Side-chain swaps in a minibinder against a HigA family antidote protein

The target was a HigA family addiction module antidote protein from an Omnitrophica bacterium, or possibly one domain of it.

Target sequence: MNEKMHPGELLLEELLERGYIPNDFAEQFGLDPQVVLDLCKKESSIDSDLADKLAASLGTSSALWMNLQKSFDEKRMPGDIGC

Starting binder sequence: PSIRERIKAAFERLIDALEKKGGSPKWIQLLKLILRRSDNLSRTFVKDWEVLASAFVKENPELMSDPEVKKAFDAVNELIEELYRRLLEERKKQ

Predicted structure:
């Protein structure tokens, strides 16, 4: 039953579980608050640089974030790219 | 009262409603953190609330059915919308 979640959904879940609001997380780890908030709102995508920064800040792998992004992209555009 | 004072009061009422209605300690703490940031009302403050509000509704459907929590939650939303409009107006003047 794992739907293709936007990576920002996992990010927000992790932040809230750890007791961060997104603005505080960005400030503590030297990230751009706009970038973090846009991702948490599902309005932007993760690239490899952001994935590396999130992994370092949260103690996860970069692959976690990149795989979530890839899976989301496949669900959002399941064949329209080939149109 | 100023929009800052109204926003602080609205968050305090929401927190109080959660404490009375058995809201999780996690959500009470998160709301207190955003209340602390209400001294600096900015676009990122508005976005923090938008993100938290969406997650709150998703994680706490039972609390959103309570009239007191719903009323307090909606009051915060209304004030944050007003804040956003004021922030947009200030940008146009600059």
């Amino acid at each position: 039953m794992n739907e293709k979640m936007h990576p920002g959904e996992l990010l927000l879940e992790e932040l809230l579980e750890r007791g961060y609001i997104p603005n505080d997380f960005a400030e503590q780890f030297g990230l751009d608050p706009q970038v973090v908030l846009d991702l948490c709102k599902k309005e932007s995508s993760i690239d490899s640089d952001l994935a590396d920064k999130l992994a370092a800040s949260l103690g996860t792998s970069s692959a976690l974030w990149m795989n979530l992004q890839k899976s989301f992209d496949e669900k959002r555009m399941p064949g329209d790219i080939g149109c | 009262p100023s929009i800052r004072e109204r926003i602080k009061a609205a968050f305090e009422r929401l927190i109080d409603a959660l404490e009375k209605k058995g809201g999780s300690p996690k959500w009470i703490q998160l709301l207190k953190l955003i209340l602390r940031r209400s001294d600096n009302l900015s676009r990122t403050f508005v976005k923090d609330w938008e993100v938290l509000a969406s997650a709150f509704v998703k994680e706490n459907p039972e609390l959103m059915s309570d009239p007191e929590v719903k009323k307090a939650f909606d009051a915060v939303n209304e004030l944050i919308e007003e804040l956003y409009r004021r922030l947009l107006e200030e940008r146009k003047k600059q």

All structures and binding effects described here were computed, and none was measured.

Given lysine 26 to asparagine, phenylalanine 45 to leucine and glutamate 50 to aspartate, the first candidate was predicted to bind far worse than the starting design. It could not be placed reliably on the target. Binder Lys26 and Phe45 had only grazed the surface, whereas Glu50 had formed a salt bridge with the target's Lys41. The shorter aspartate may have fallen short of that partner, although no swap was isolated.

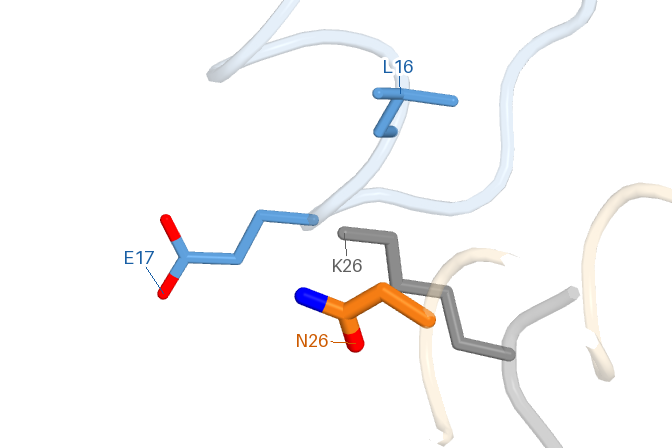
Lysine 26 to asparagine beside the target's Leu16 and Glu17, with the old side chain gray, the new one orange and target residues blue. Here and below, any dashes link polar atoms that lie close in one sampled model; the discussion ignores those that don't recur across predictions.

Glutamate 50 to aspartate, valine 51 to leucine and leucine 52 to alanine left the next candidate a much weaker binder in the model, with no dependable placement. Binder Val51 had nestled among the target's Leu12, Cys40 and Lys41, and Leu52 had rested on its Ile21. Leucine may have crowded the first site while the shortened neighbors lost their reach.

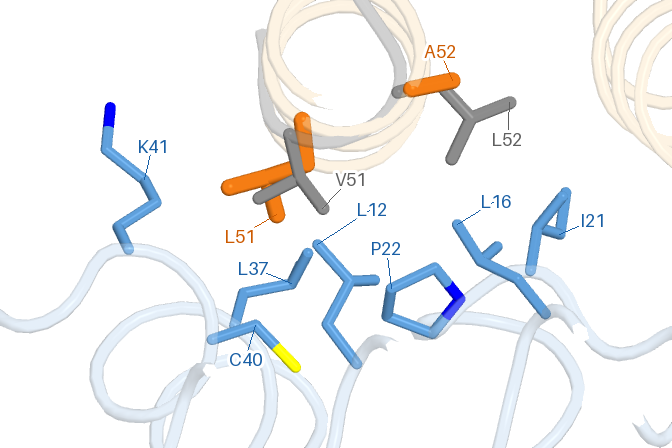
Valine 51 to leucine and leucine 52 to alanine, overlaid on the earlier pose near the target's Leu12, Ile21, Cys40 and Lys41.

Under arginine 37 to tyrosine, lysine 47 to leucine and alanine 55 to serine, predicted affinity moved downward. Binder Arg37 had formed salt bridges with the target's Asp24 and Glu27 while lying against Ile21 and Asn23. Tyrosine kept Ile21 and hydrogen-bonded to Asp24, but offered no charge. Leu47 still touched the target's Leu37 and Lys41 but lost lysine's bonds to Gln34 and Asp38, and position 55 remained marginal. The lost polar pairings were a plausible cause.

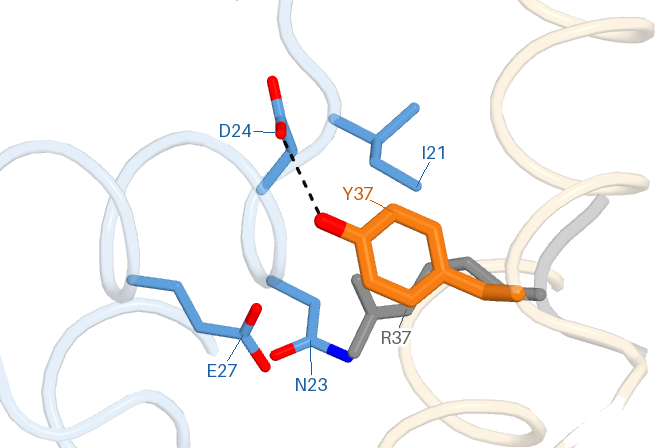
Arginine 37 to tyrosine with the target's Ile21, Asn23, Asp24 and Glu27.

When the binder took on leucine 30 to threonine, arginine 37 to alanine and threonine 44 to aspartate, the computed result was a loss of binding. Thr30 kept the target's Leu16 but no longer reached Gly19, and Ala37 lost both salt bridges. Asp44 retained threonine's hydrogen bond to the target's Asn23 but not its contact with Leu37. Binder Lys47 and Asp48 also shed contacts, so the damage could not be assigned to one position.

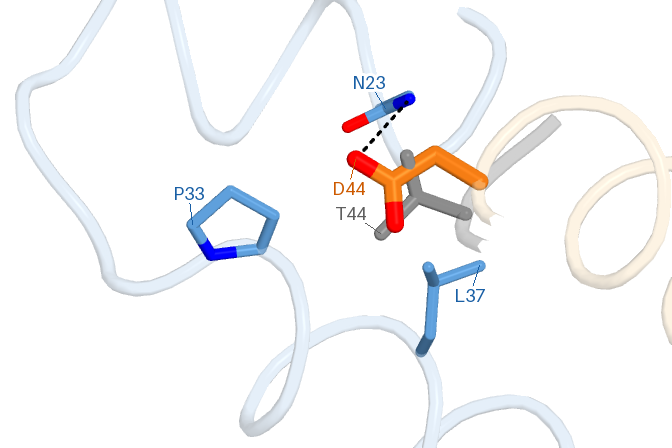
Threonine 44 to aspartate with the target's Asn23, Pro33 and Leu37.

With threonine 44 to tryptophan, glutamate 50 to tyrosine and valine 51 to aspartate, the candidate was expected to bind far worse. No trustworthy complex emerged. These swaps put a bulky ring in place of the small partner of the target's Asn23, removed the charge facing its Lys41, and introduced an acid beside its Leu12 and Cys40. Burying a charge is generally costly, but any of the three could have been responsible.

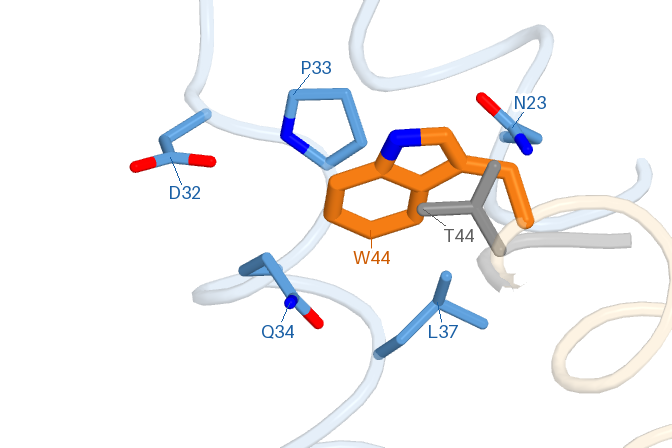
Threonine 44 to tryptophan, overlaid on the earlier pose near the target's Asn23, Pro33 and Leu37.

Threonine 44 to aspartate alone left a weaker predicted binder. Threonine had hydrogen-bonded to the target's Asn23 and leaned on Leu37, whereas aspartate only skimmed those residues and Pro33. Binder Asp48 also lost a hydrogen bond to the target's Asn23. Threonine's pairing of a hydroxyl with a methyl group appeared to suit this partly polar, partly hydrophobic spot.

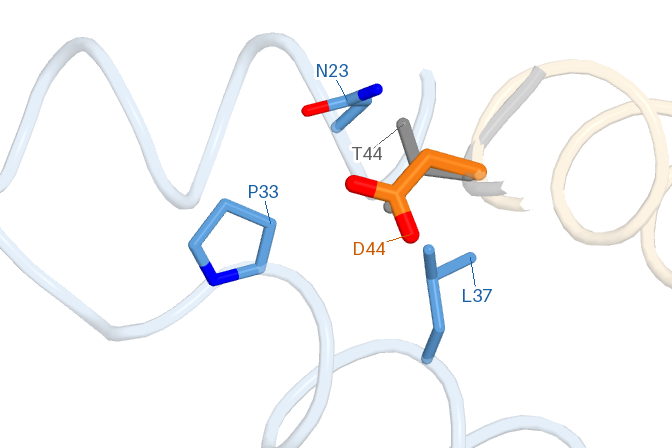
Threonine 44 to aspartate beside the target's Asn23, Pro33 and Leu37.

Under lysine 26 to glutamate, leucine 30 to threonine and leucine 52 to tyrosine, modelled affinity fell steeply. The candidate found no credible position on the target. Glu26 would have brought negative charge near the target's Glu17, Thr30 offered less hydrophobic surface to Leu16, and Tyr52 may have been too large beside Ile21. These possibilities could not be separated.

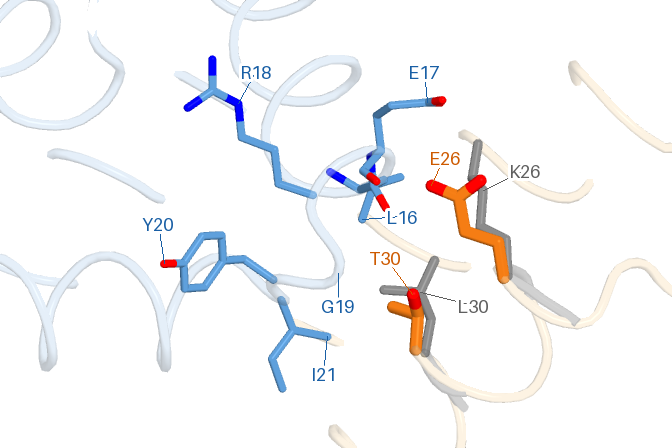
Leucine 30 to threonine and lysine 26 to glutamate, overlaid on the earlier pose along the target's Leu16 to Ile21.

Once the binder took on isoleucine 34 to glutamine, the prediction was a loss of binding. Glutamine made fuller contact with the target's Ile21 than isoleucine had, and binder Lys58 gained a salt bridge to the target's Glu9. However, binder Arg37 lost the target's Glu27 and Asn23, and Thr44 lost its hydrogen bond to Asn23. Disturbance of this polar cluster seemed to outweigh the gains.

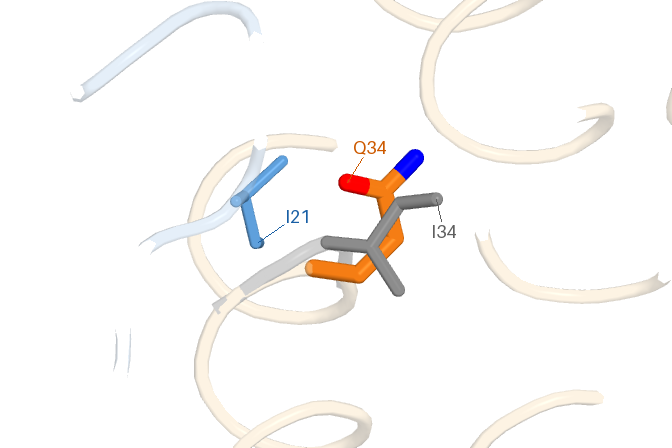
Isoleucine 34 to glutamine with the target's Ile21.

Given arginine 37 to lysine, the candidate was predicted to bind worse. Lysine preserved the charge, the contact with the target's Ile21 and the salt bridge to Asp24, but missed Glu27. Binder Thr44 and Asp48 each lost a hydrogen bond to the target's Asn23. Positive charge alone was apparently insufficient, perhaps because arginine's broad guanidinium group could span both acids.

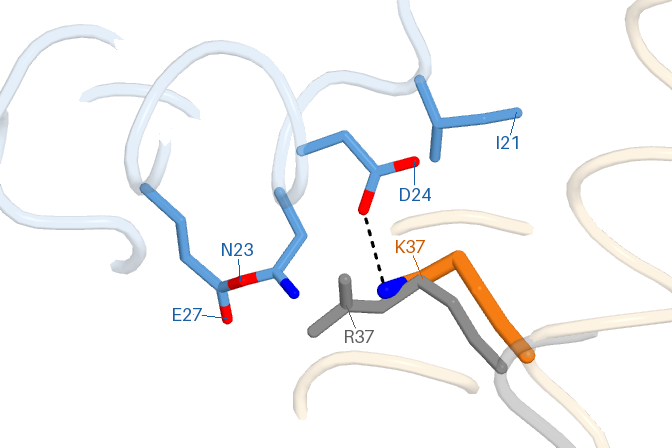
Arginine 37 to lysine with the target's Ile21, Asn23, Asp24 and Glu27.

Arginine 37 to phenylalanine, phenylalanine 45 to tryptophan and glutamate 50 to asparagine left a far weaker binder in the calculation. Its placement was too uncertain to show new contacts. The swaps removed the charged partners of the target's Asp24, Glu27 and Lys41 together, which probably mattered, though the larger ring near its Asn23 may have contributed.

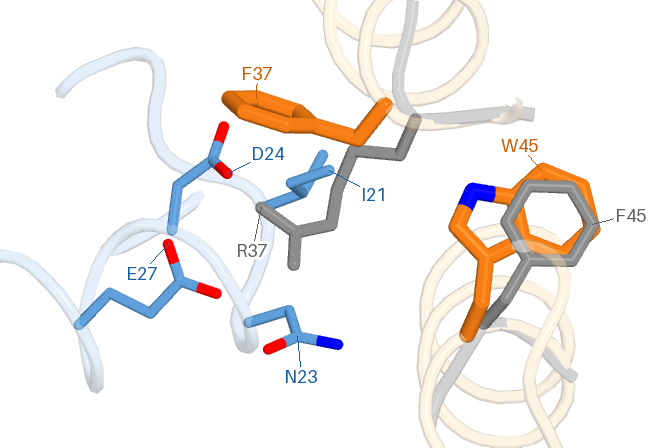
Arginine 37 to phenylalanine and phenylalanine 45 to tryptophan, overlaid on the earlier pose near the target's Ile21, Asn23, Asp24 and Glu27.

Under arginine 37 to alanine alone, predicted affinity declined. Alanine only brushed the target's Ile21 and reached neither Asp24 nor Glu27. As with lysine, binder Thr44 and Asp48 lost hydrogen bonds to the target's Asn23, suggesting that arginine also helped hold these residues in register.

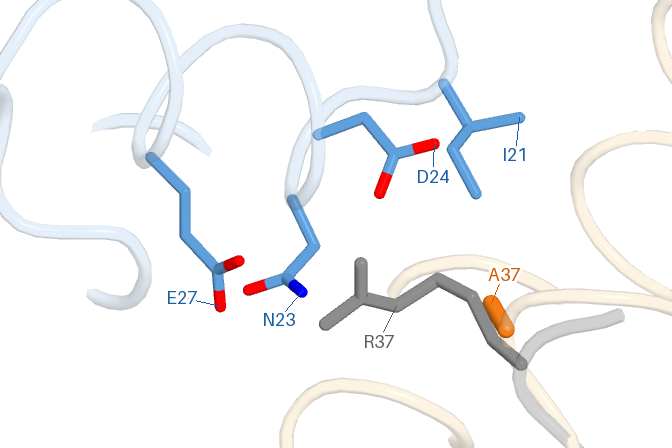
Arginine 37 to alanine with the target's Ile21, Asn23, Asp24 and Glu27.

When the binder took on lysine 47 to glutamate, the computed result was an improvement in binding, and this candidate replaced the starting design as the running best. Glutamate kept the hydrogen bond to the target's Gln34 and the contact with Leu37, while the salt bridge switched from Asp38 to Lys41. Binder Val51 also gained contact with the target's Pro22. Pairing with Lys41, rather than placing another positive charge beside it, apparently outweighed the new repulsion from Asp38.

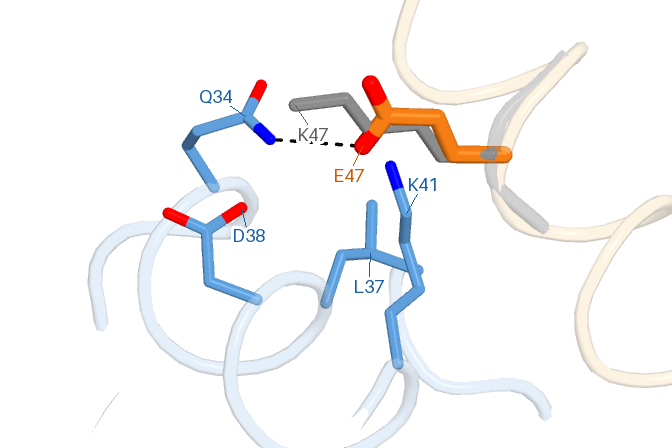
Lysine 47 to glutamate with the target's Gln34, Leu37, Asp38 and Lys41.

Given arginine 37 to leucine, phenylalanine 45 to arginine and glutamate 47 to valine, the candidate was expected to bind far worse than the running best. No convincing bound arrangement was found. The two hydrophobic replacements could not reproduce the salt bridges to the target's Asp24, Glu27 and Lys41, and an arginine at the marginal position 45 evidently did not compensate.

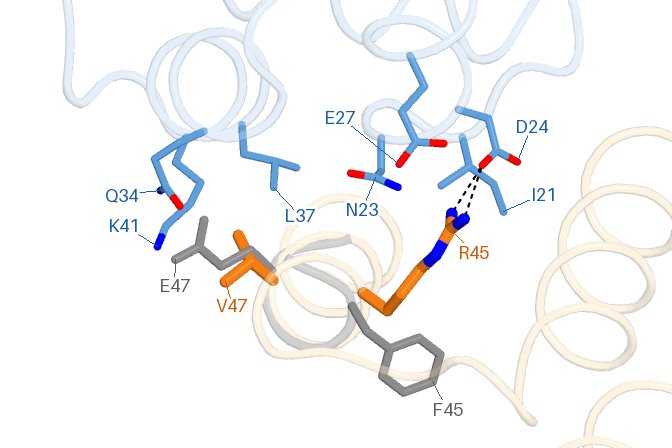
Glutamate 47 to valine and phenylalanine 45 to arginine, with target residues including Asn23, Gln34, Leu37 and Lys41.

Threonine 44 to aspartate, now alongside Glu47, left a weaker predicted binder than the running best. The hydrogen bond to the target's Asn23 and the close fit against Leu37 gave way to glancing contacts with those residues, Pro33 and Gln34. Nothing else was lost, which pointed to a local cause.

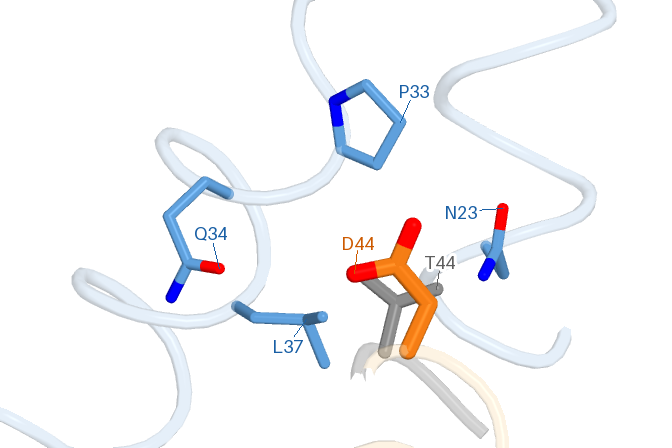
Threonine 44 to aspartate with the target's Asn23, Pro33, Gln34 and Leu37.

Under glutamate 19 to lysine, leucine 52 to valine and glutamate 59 to arginine, modelled affinity moved upward. This candidate, retaining Glu47, became the running best. Arg59 formed a salt bridge with the target's Glu13, where glutamate had made no lasting contact, and binder Lys26 gained a hydrogen bond to the backbone of the target's Glu17. Val52 touched the target's Leu16 and Ile21 more lightly than leucine had, and position 19 stayed out of contact. The new salt bridge was a plausible source of the gain, but no swap was tested alone.

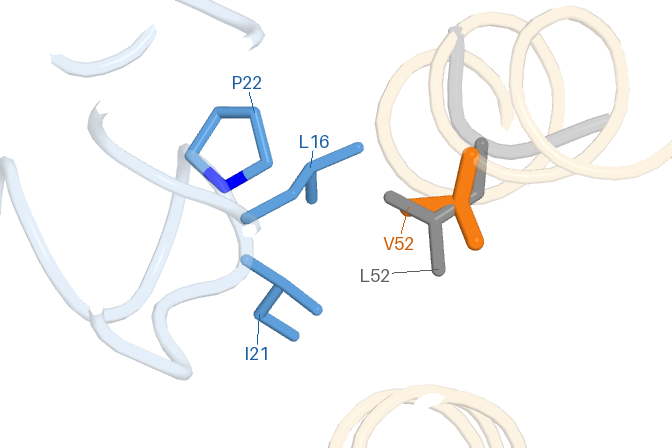
Leucine 52 to valine with the target's Leu16, Ile21 and Pro22.

When this running best took on threonine 44 to aspartate, the prediction was a loss of binding. Aspartate stayed against the target's Leu37 but bonded to Asn23 through its own backbone, and binder Arg37 lost its hydrogen bond to that asparagine. In no setting had aspartate matched threonine's combination of a side-chain hydrogen bond and hydrophobic contact.

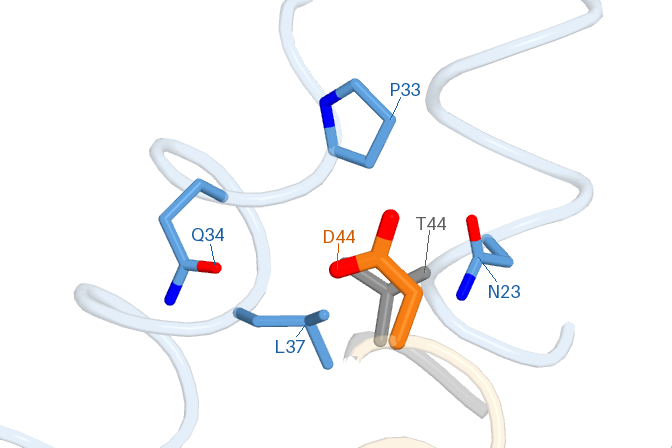
Threonine 44 to aspartate near the target's Asn23, Pro33, Gln34 and Leu37.

The best design overall carried glutamate 19 to lysine, lysine 47 to glutamate, leucine 52 to valine and glutamate 59 to arginine. It was predicted to bind far better than the start, with a confidently modelled interface.

Final binder sequence: PSIRERIKAAFERLIDALKKKGGSPKWIQLLKLILRRSDNLSRTFVEDWEVVASAFVKRNPELMSDPEVKKAFDAVNELIEELYRRLLEERKKQ

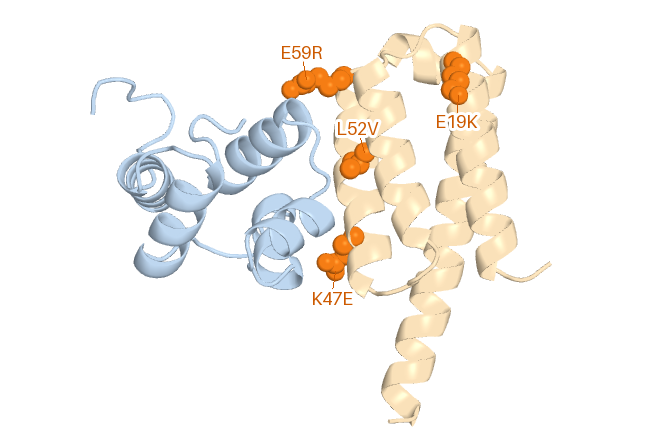
The final complex, with the target pale blue, the binder pale orange and side chains that differ from the start as orange spheres.

The predictions favored a binder with arginine at 37, spanning the target's Asp24 and Glu27 and joining binder Thr44 and Asp48 in hydrogen bonds to the target's Asn23. They favored glutamate at 47 facing the target's Lys41. Glu50 paired with the same lysine and Arg59 with the target's Glu13, although these two were changed only in combinations. Hydrophobic contact came from binder Trp27 and Leu30 on the target's Leu16, Leu33 and Ile34 on its Ile21, and the compact Val51 among its Leu12, Pro22, Leu37 and Cys40. The clearest choices to avoid were lysine or alanine at 37, aspartate at 44 and glutamine at 34. Candidates that replaced Glu50, altered Val51 or enlarged position 52 all fared much worse in the model, but each carried other swaps as well.